# A nanobody at the surface of toxin RelG

The target is the bacterial toxin RelG: MAWTIKYSDTALKELKKLDKGAAREILDYLDKKIAVLDDPTTAGKGLSGKLATLWRYRVRDMRVICHIDKGEVTVLVLRVAHRSKVYDDEKQIADKAAEDVATFQKERQEENEKAEQEAGQQKTDQT

The starting nanobody, numbered sequentially along its chain: QVQLQESGGGLVQAGGSLRLSCAASGHTPSLKIIGWFRQAPGKEREFVGAILLSSGRTSYADSVKDRFTISRDNAKNTVYLEMNNLKPEDTAVYYCAASLDRKARVSDEGEYFYWGQGTQVTVSS

In silico complex, binder last:
Amino acid sequence: MAWTIKYSDTALKELKKLDKGAAREILDYLDKKIAVLDDPTTAGKGLSGKLATLWRYRVRDMRVICHIDKGEVTVLVLRVAHRSKVYDDEKQIADKAAEDVATFQKERQEENEKAEQEAGQQKTDQT
Amino acid sequence: QVQLQESGGGLVQAGGSLRLSCAASGHTPSLKIIGWFRQAPGKEREFVGAILLSSGRTSYADSVKDRFTISRDNAKNTVYLEMNNLKPEDTAVYYCAASLDRKARVSDEGEYFYWGQGTQVTVSS
Repeated sequence: MAWTIKYSDTALKELKKLDKGAAREILDYLDKKIAVLDDPTTAGKGLSGKLATLWRYRVRDMRVICHIDKGEVTVLVLRVAHRSKVYDDEKQIADKAAEDVATFQKERQEENEKAEQEAGQQKTDQT
Repeated sequence: QVQLQESGGGLVQAGGSLRLSCAASGHTPSLKIIGWFRQAPGKEREFVGAILLSSGRTSYADSVKDRFTISRDNAKNTVYLEMNNLKPEDTAVYYCAASLDRKARVSDEGEYFYWGQGTQVTVSS
């Protein structure tokens, strides 16, 4: 049983700005190590303060900030940044994380609706 | 550790056909788009075509439109590039690449996070 790794628009933009090798290390770490855990919170560390609902992983000198949705068996990557920059403004980071989580939930709803349409279409085609 | 592996390249005469495969392994549910690119000797790598994995919708560069077809086999996690009516100008190393962003501009190489090693296609006259 493997966890789904998804990326917010913010995290995708940050990944695209990284050195290609650094981005690959982060992607491989999430795919190879985190996604295969029974519980992704057995690695990494919970954050505190304004970010207390979020989880953090370390990949070399980079930090990966996530929302872990156990109900959807999904790790949503919210931020990817160098350790010296990742916490510059906790309130702004928390506000953006909430926005990105809301966007993730909207996209999940759209994907579920599309899958239901495709299942209905395939059923119709078979009859 | 998503990995992409191209296969199916080789030598073919002009007017001939070839089918390339791009097999994806690892955490493939995060992949949204598979793109094909090619690079001829001494030239910049250029976009060939792409497929959106959720819908199967495709798009192509003008130079290959109507000759190349991209398709997918969900059961095998494999995308195909079927190349017909090949010309010497199609000679290149062909790469498949994967994007995590379903909204990506498919022709922009910067949108692709995973790349295969490439497979050589040579079209003789």

All structures and binding effects here are predictions rather than measurements, and they may be mistaken.

## CDR3 and the neighbouring loops

The first mutant is F113I, in the binder's CDR3, where phenylalanine rests against the target's helical L15, K16 and L27. It scores about level with the starting design and is set aside. Of those partners, isoleucine keeps only L27, but a backbone hydrogen bond to target R24 may compensate.

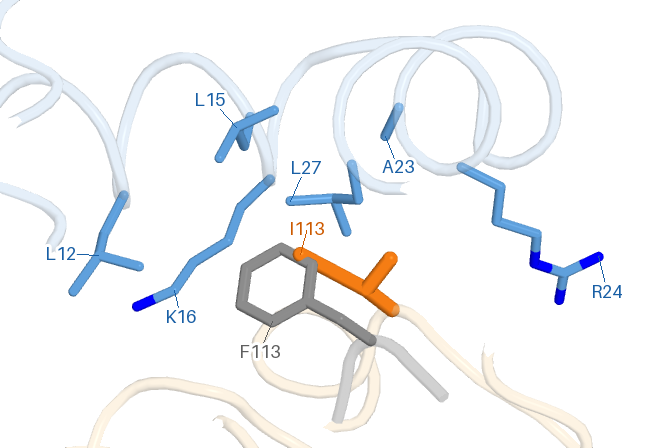
F113I near target L15, K16, R24 and L27, with the old side chain gray, the new one orange and target residues blue. Throughout, dashed lines are the polar contacts of just the one model drawn; a bond that most other predictions lack is treated as absent in the text.

Next, S54F in CDR2 joins R102W and E111P in CDR3. S54 has no steady contact, R102 grazes target E107, and the binder's E111 forms a salt bridge with target K16. The mutant scores below the starting design. It cannot be placed confidently on the target; proline's inability to pair with K16 is one possible cause.

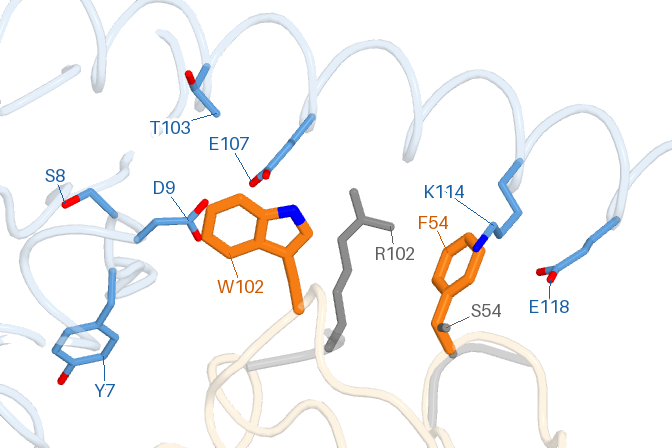
R102W and S54F laid onto the earlier pose, with target D9, E107 and K114.

K32E in CDR1 and S55D in CDR2 replace residues that make no lasting contact. Together they score above the starting design, giving the best design so far. E32 just reaches target K6, while D55 stays free. Nearby, binder S30 gains hydrogen bonds to K6 and the backbone of target I5. Removing a positive charge near K6 may help CDR1 settle against this strand, though neither substitution is tested alone.

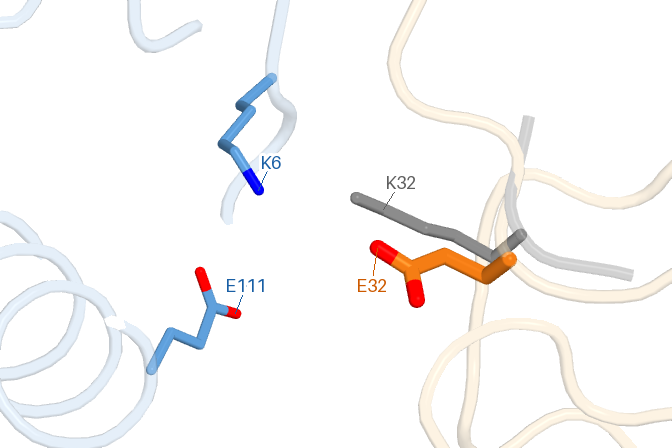
K32E with target K6 and E111.

F113L alters a residue that now touches target L15 and L27 and bonds through its backbone to R24. This scores below the best design so far. Leucine keeps those contacts, but binder S30 loses its hold on the target strand, so the cost may be indirect.

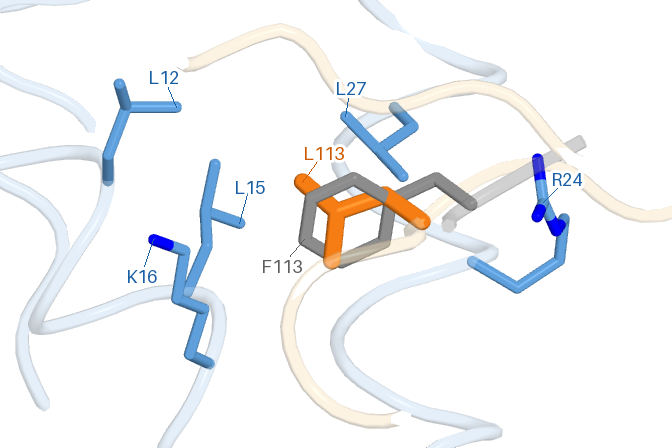
F113L with target L15, R24 and L27.

I34M in CDR1 and S54Y in CDR2, both at positions without steady contacts, accompany L100M in CDR3, where leucine lies against target Y7. The mutant scores above the best design so far, and all three are kept. M100 touches both Y7 and L12, a hydrophobic patch suited to a flexible nonpolar side chain, while M34 and Y54 remain out of contact. The gain cannot be assigned to any one of them.

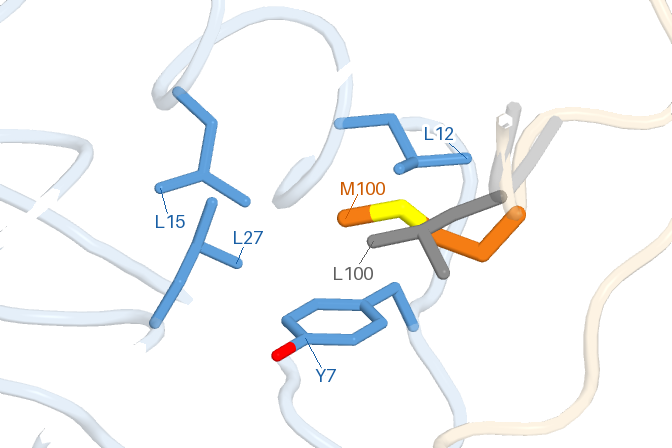
L100M with target Y7, L12, L15 and L27.

## CDR3 beside the target's D9 and K16

D101P replaces a CDR3 aspartate that touches target L12 and pairs with K16, but also sits near the like-charged D9. It scores far below the best design so far. No reliable pose emerges, perhaps because proline's ring restricts the loop's backbone.

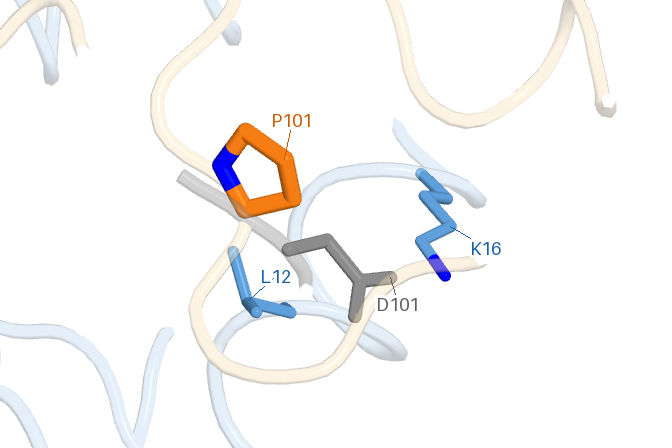
D101P with target L12 and K16.

D101G removes the same aspartate, with its attraction to K16 and repulsion from D9. This mutant scores above the best design so far and takes its place. Glycine only brushes L12, but binder E32 gains a salt bridge to target K6, and binder R102 settles against target E107. Since proline also removes the charge, glycine's backbone freedom probably matters.

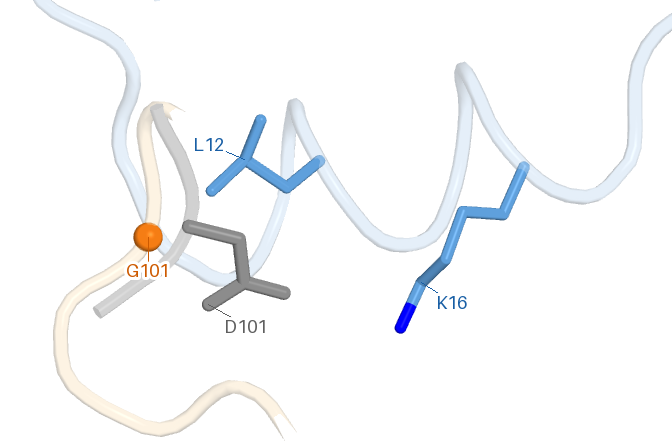
D101G with target L12 and K16.

R102Y, K103P and F113L come together in CDR3. R102 touches target E107 and pairs with target E111, despite lying near the positive K6. K103 pairs with target D9, and F113 covers target L12, L15, K16 and L27. The result scores far below the best design so far. Its placement is uncertain, plausibly because the basic side chains behind those salt bridges are gone.

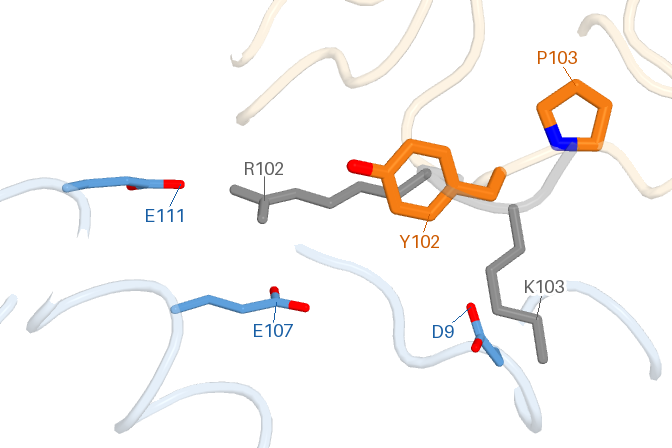
R102Y and K103P laid onto the earlier pose, with target D9, E107 and E111.

Another CDR3 mutant combines R102Y, E111Y and Y114I. R102 pairs with the target's E111, the binder's own E111 pairs with target K16, and Y114 hydrogen-bonds to target D31. It scores far below the best design so far, with no dependable pose. The new side chains cannot form salt bridges, and isoleucine has no hydroxyl, so any of these losses could contribute.

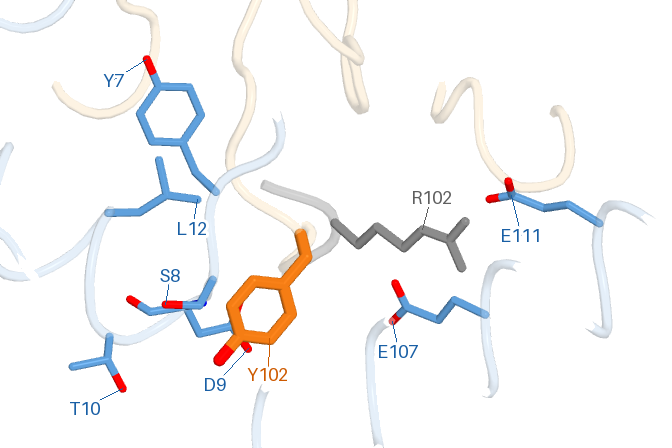
R102Y laid onto the earlier pose, with target D9, E107 and E111.

## CDR1 and CDR3 around the target's Y7 and D31

S30V changes the CDR1 serine that touches target K6 and bonds backbone to backbone with I5, while Y114W changes the CDR3 tyrosine bonded to target D31. The pair scores far below the best design so far. The complex is not confidently modelled. Branched valine may crowd the strand, or bulky tryptophan may fail to reproduce tyrosine's hydrogen bond.

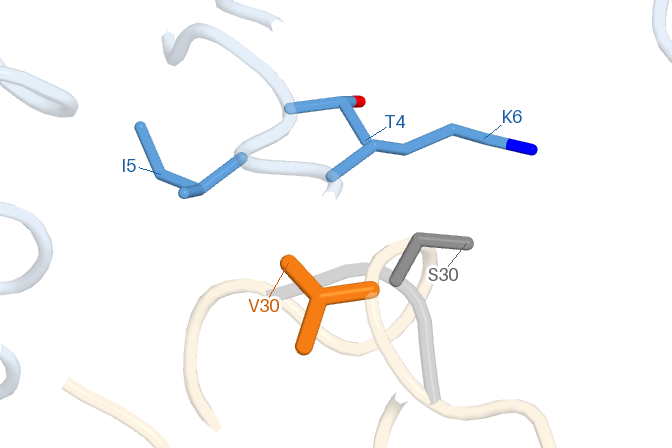
S30V laid onto the earlier pose, with target T4, I5 and K6.

M100L restores the original CDR3 residue where methionine meets target Y7 and L12. It scores about the same as the best design so far, which keeps methionine. Leucine reaches both partners too, suggesting that either side chain serves and that methionine alone may not explain the earlier gain.

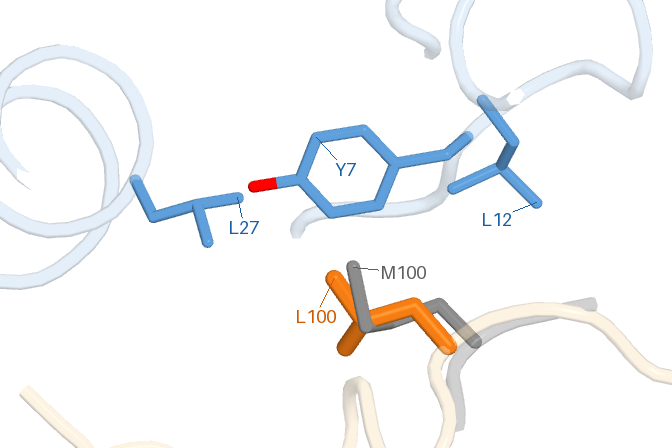
M100L with target Y7, L12 and L27.

T28P changes a CDR1 threonine with no steady target contact. It scores above the best design so far and is carried forward. Proline makes no contact either, but its neighbour P29 now meets target Y7, and the binder's framework V2 meets target D31. Proline may stiffen CDR1 in a shape that fits the target.

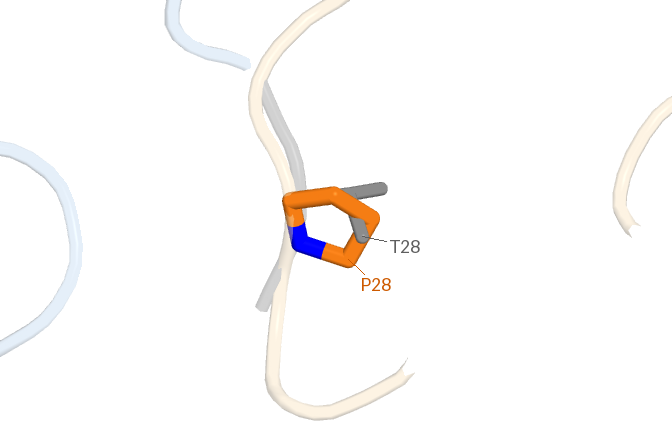
T28P, with no target residue close enough to be drawn.

G101N puts a side chain back where the CDR3 glycine skims target L12. The mutant scores below the best design so far. Asparagine makes fuller contact with L12, yet binder P29 leaves target I5 and Y7, and binder E32 loses its salt bridge to K6. Even an uncharged side chain here seems to disturb how the loops sit.

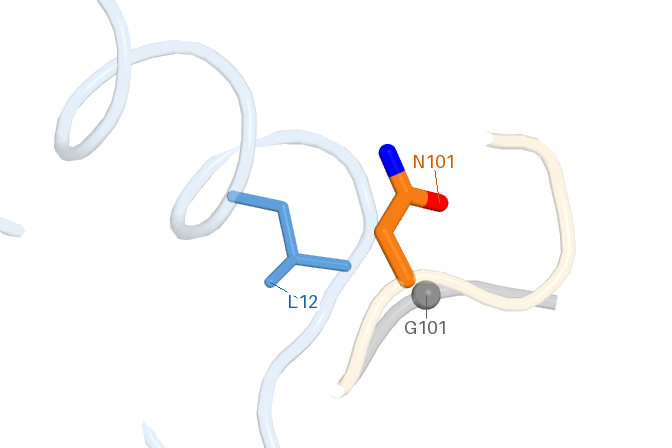
G101N with target L12.

M100F and E111W enlarge two CDR3 residues: the methionine on target Y7 and L12, and the glutamate paired with target K16. Together they score far below the best design so far. F100 additionally reaches target L27, and W111 spreads over L12, K13 and K16. However, the glutamate's salt bridge is gone and binder P29 loses I5 and Y7, so the extra bulk may displace CDR1.

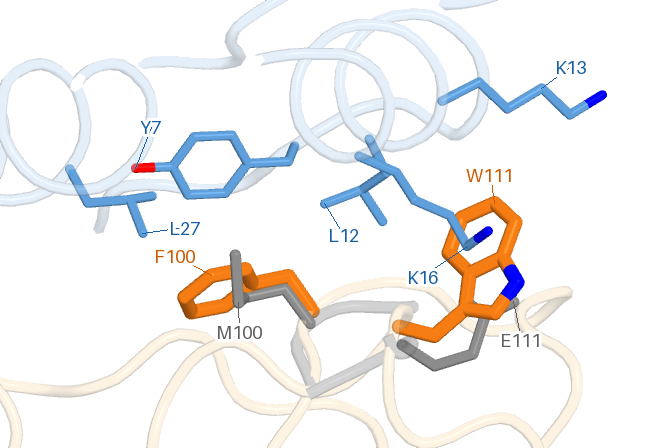
M100F and E111W with target Y7, L12, K13, K16 and L27.

P29S in CDR1 arrives with R102Y and R105D in CDR3. P29 lies against target I5 and Y7, R102 engages target E107 and E111, and R105 has no stable partner. This mutant scores far below the best design so far. No convincing pose is found, possibly reflecting a looser CDR1, the missing salt bridge, or both.

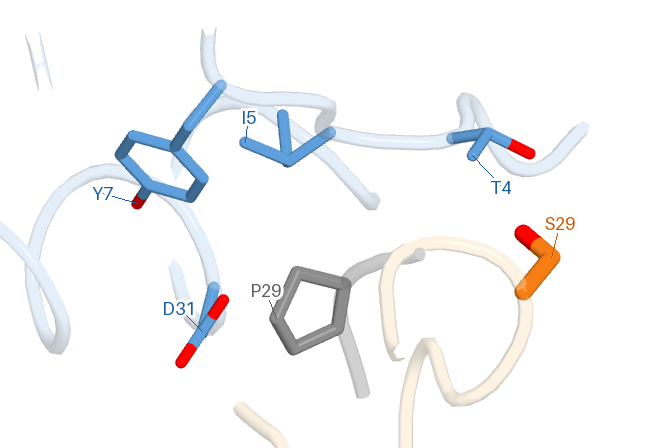
P29S laid onto the earlier pose, with target I5, Y7 and D31.

Y114Q changes only the CDR3 tyrosine that hydrogen-bonds to target D31. It scores far below the best design so far, and its position on the target is unresolved. Glutamine can also donate hydrogen bonds, so tyrosine's reach and rigid ring probably matter as well.

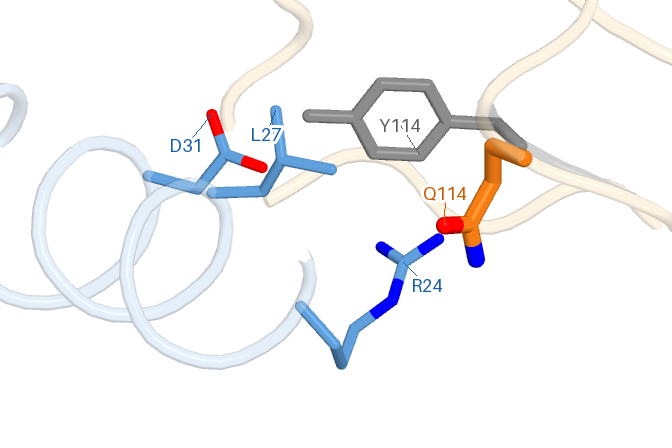
Y114Q laid onto the earlier pose, with target R24, L27 and D31.

In CDR3, R102D reverses the charge facing target E107 and E111, while F113V shrinks the side chain covering target L12, L15, K16 and L27. The combination scores far below the best design so far. It yields no trustworthy pose; aspartate would be expected to repel the glutamates, and valine to cover less surface.

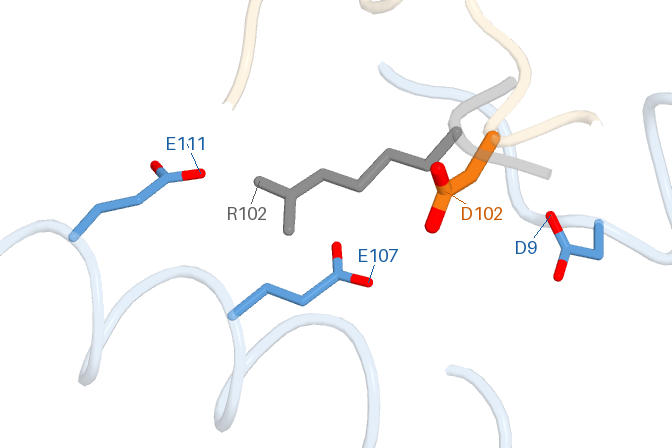
R102D laid onto the earlier pose, with target D9, E107 and E111.

## The whole interface

The best design overall carries T28P, K32E, I34M, S54Y, S55D, L100M and D101G. It scores far above the starting design, and its interface is predicted with confidence.

Its sequence is: QVQLQESGGGLVQAGGSLRLSCAASGHPPSLEIMGWFRQAPGKEREFVGAILLYDGRTSYADSVKDRFTISRDNAKNTVYLEMNNLKPEDTAVYYCAASMGRKARVSDEGEYFYWGQGTQVTVSS

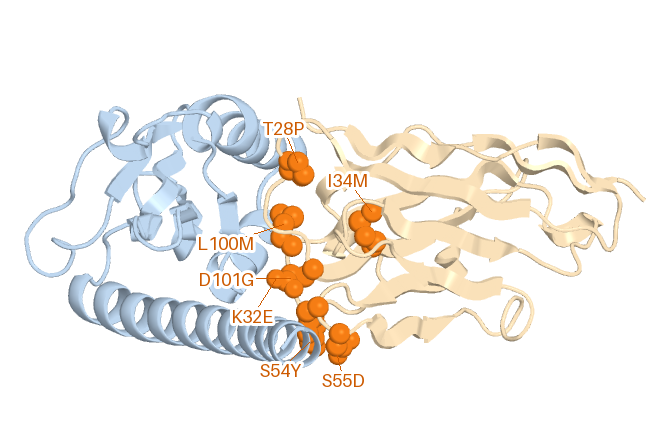
The final complex, with the target pale blue, the binder pale orange and side chains that differ from the start as orange spheres.

The predictions favor a CDR1 that lies along the target's I5, K6 and Y7. Proline at binder position 28 appears to shape the loop, P29 supplies nonpolar contact, S30 bonds to the strand's backbone, and an acidic residue at 32 complements K6.

In CDR3, they favor methionine or leucine at 100 against target Y7 and L12, glycine at 101, and tyrosine at 114 for target D31. Phenylalanine at 113 covers the hydrophobic patch around target L15 and L27, although isoleucine is comparable in the starting design. Complementary charges complete the modelled interface: binder R102 with target E111, binder K103 with target D9, and binder E111 with target K16. Support for keeping these charges comes from combined substitutions, so their individual worth is uncertain.

The predictions argue against proline or asparagine at 101, leucine at 113, glutamine at 114, and combinations that remove those salt bridges. They also discourage added bulk in CDR3 when it comes at the expense of CDR1's contact with the strand.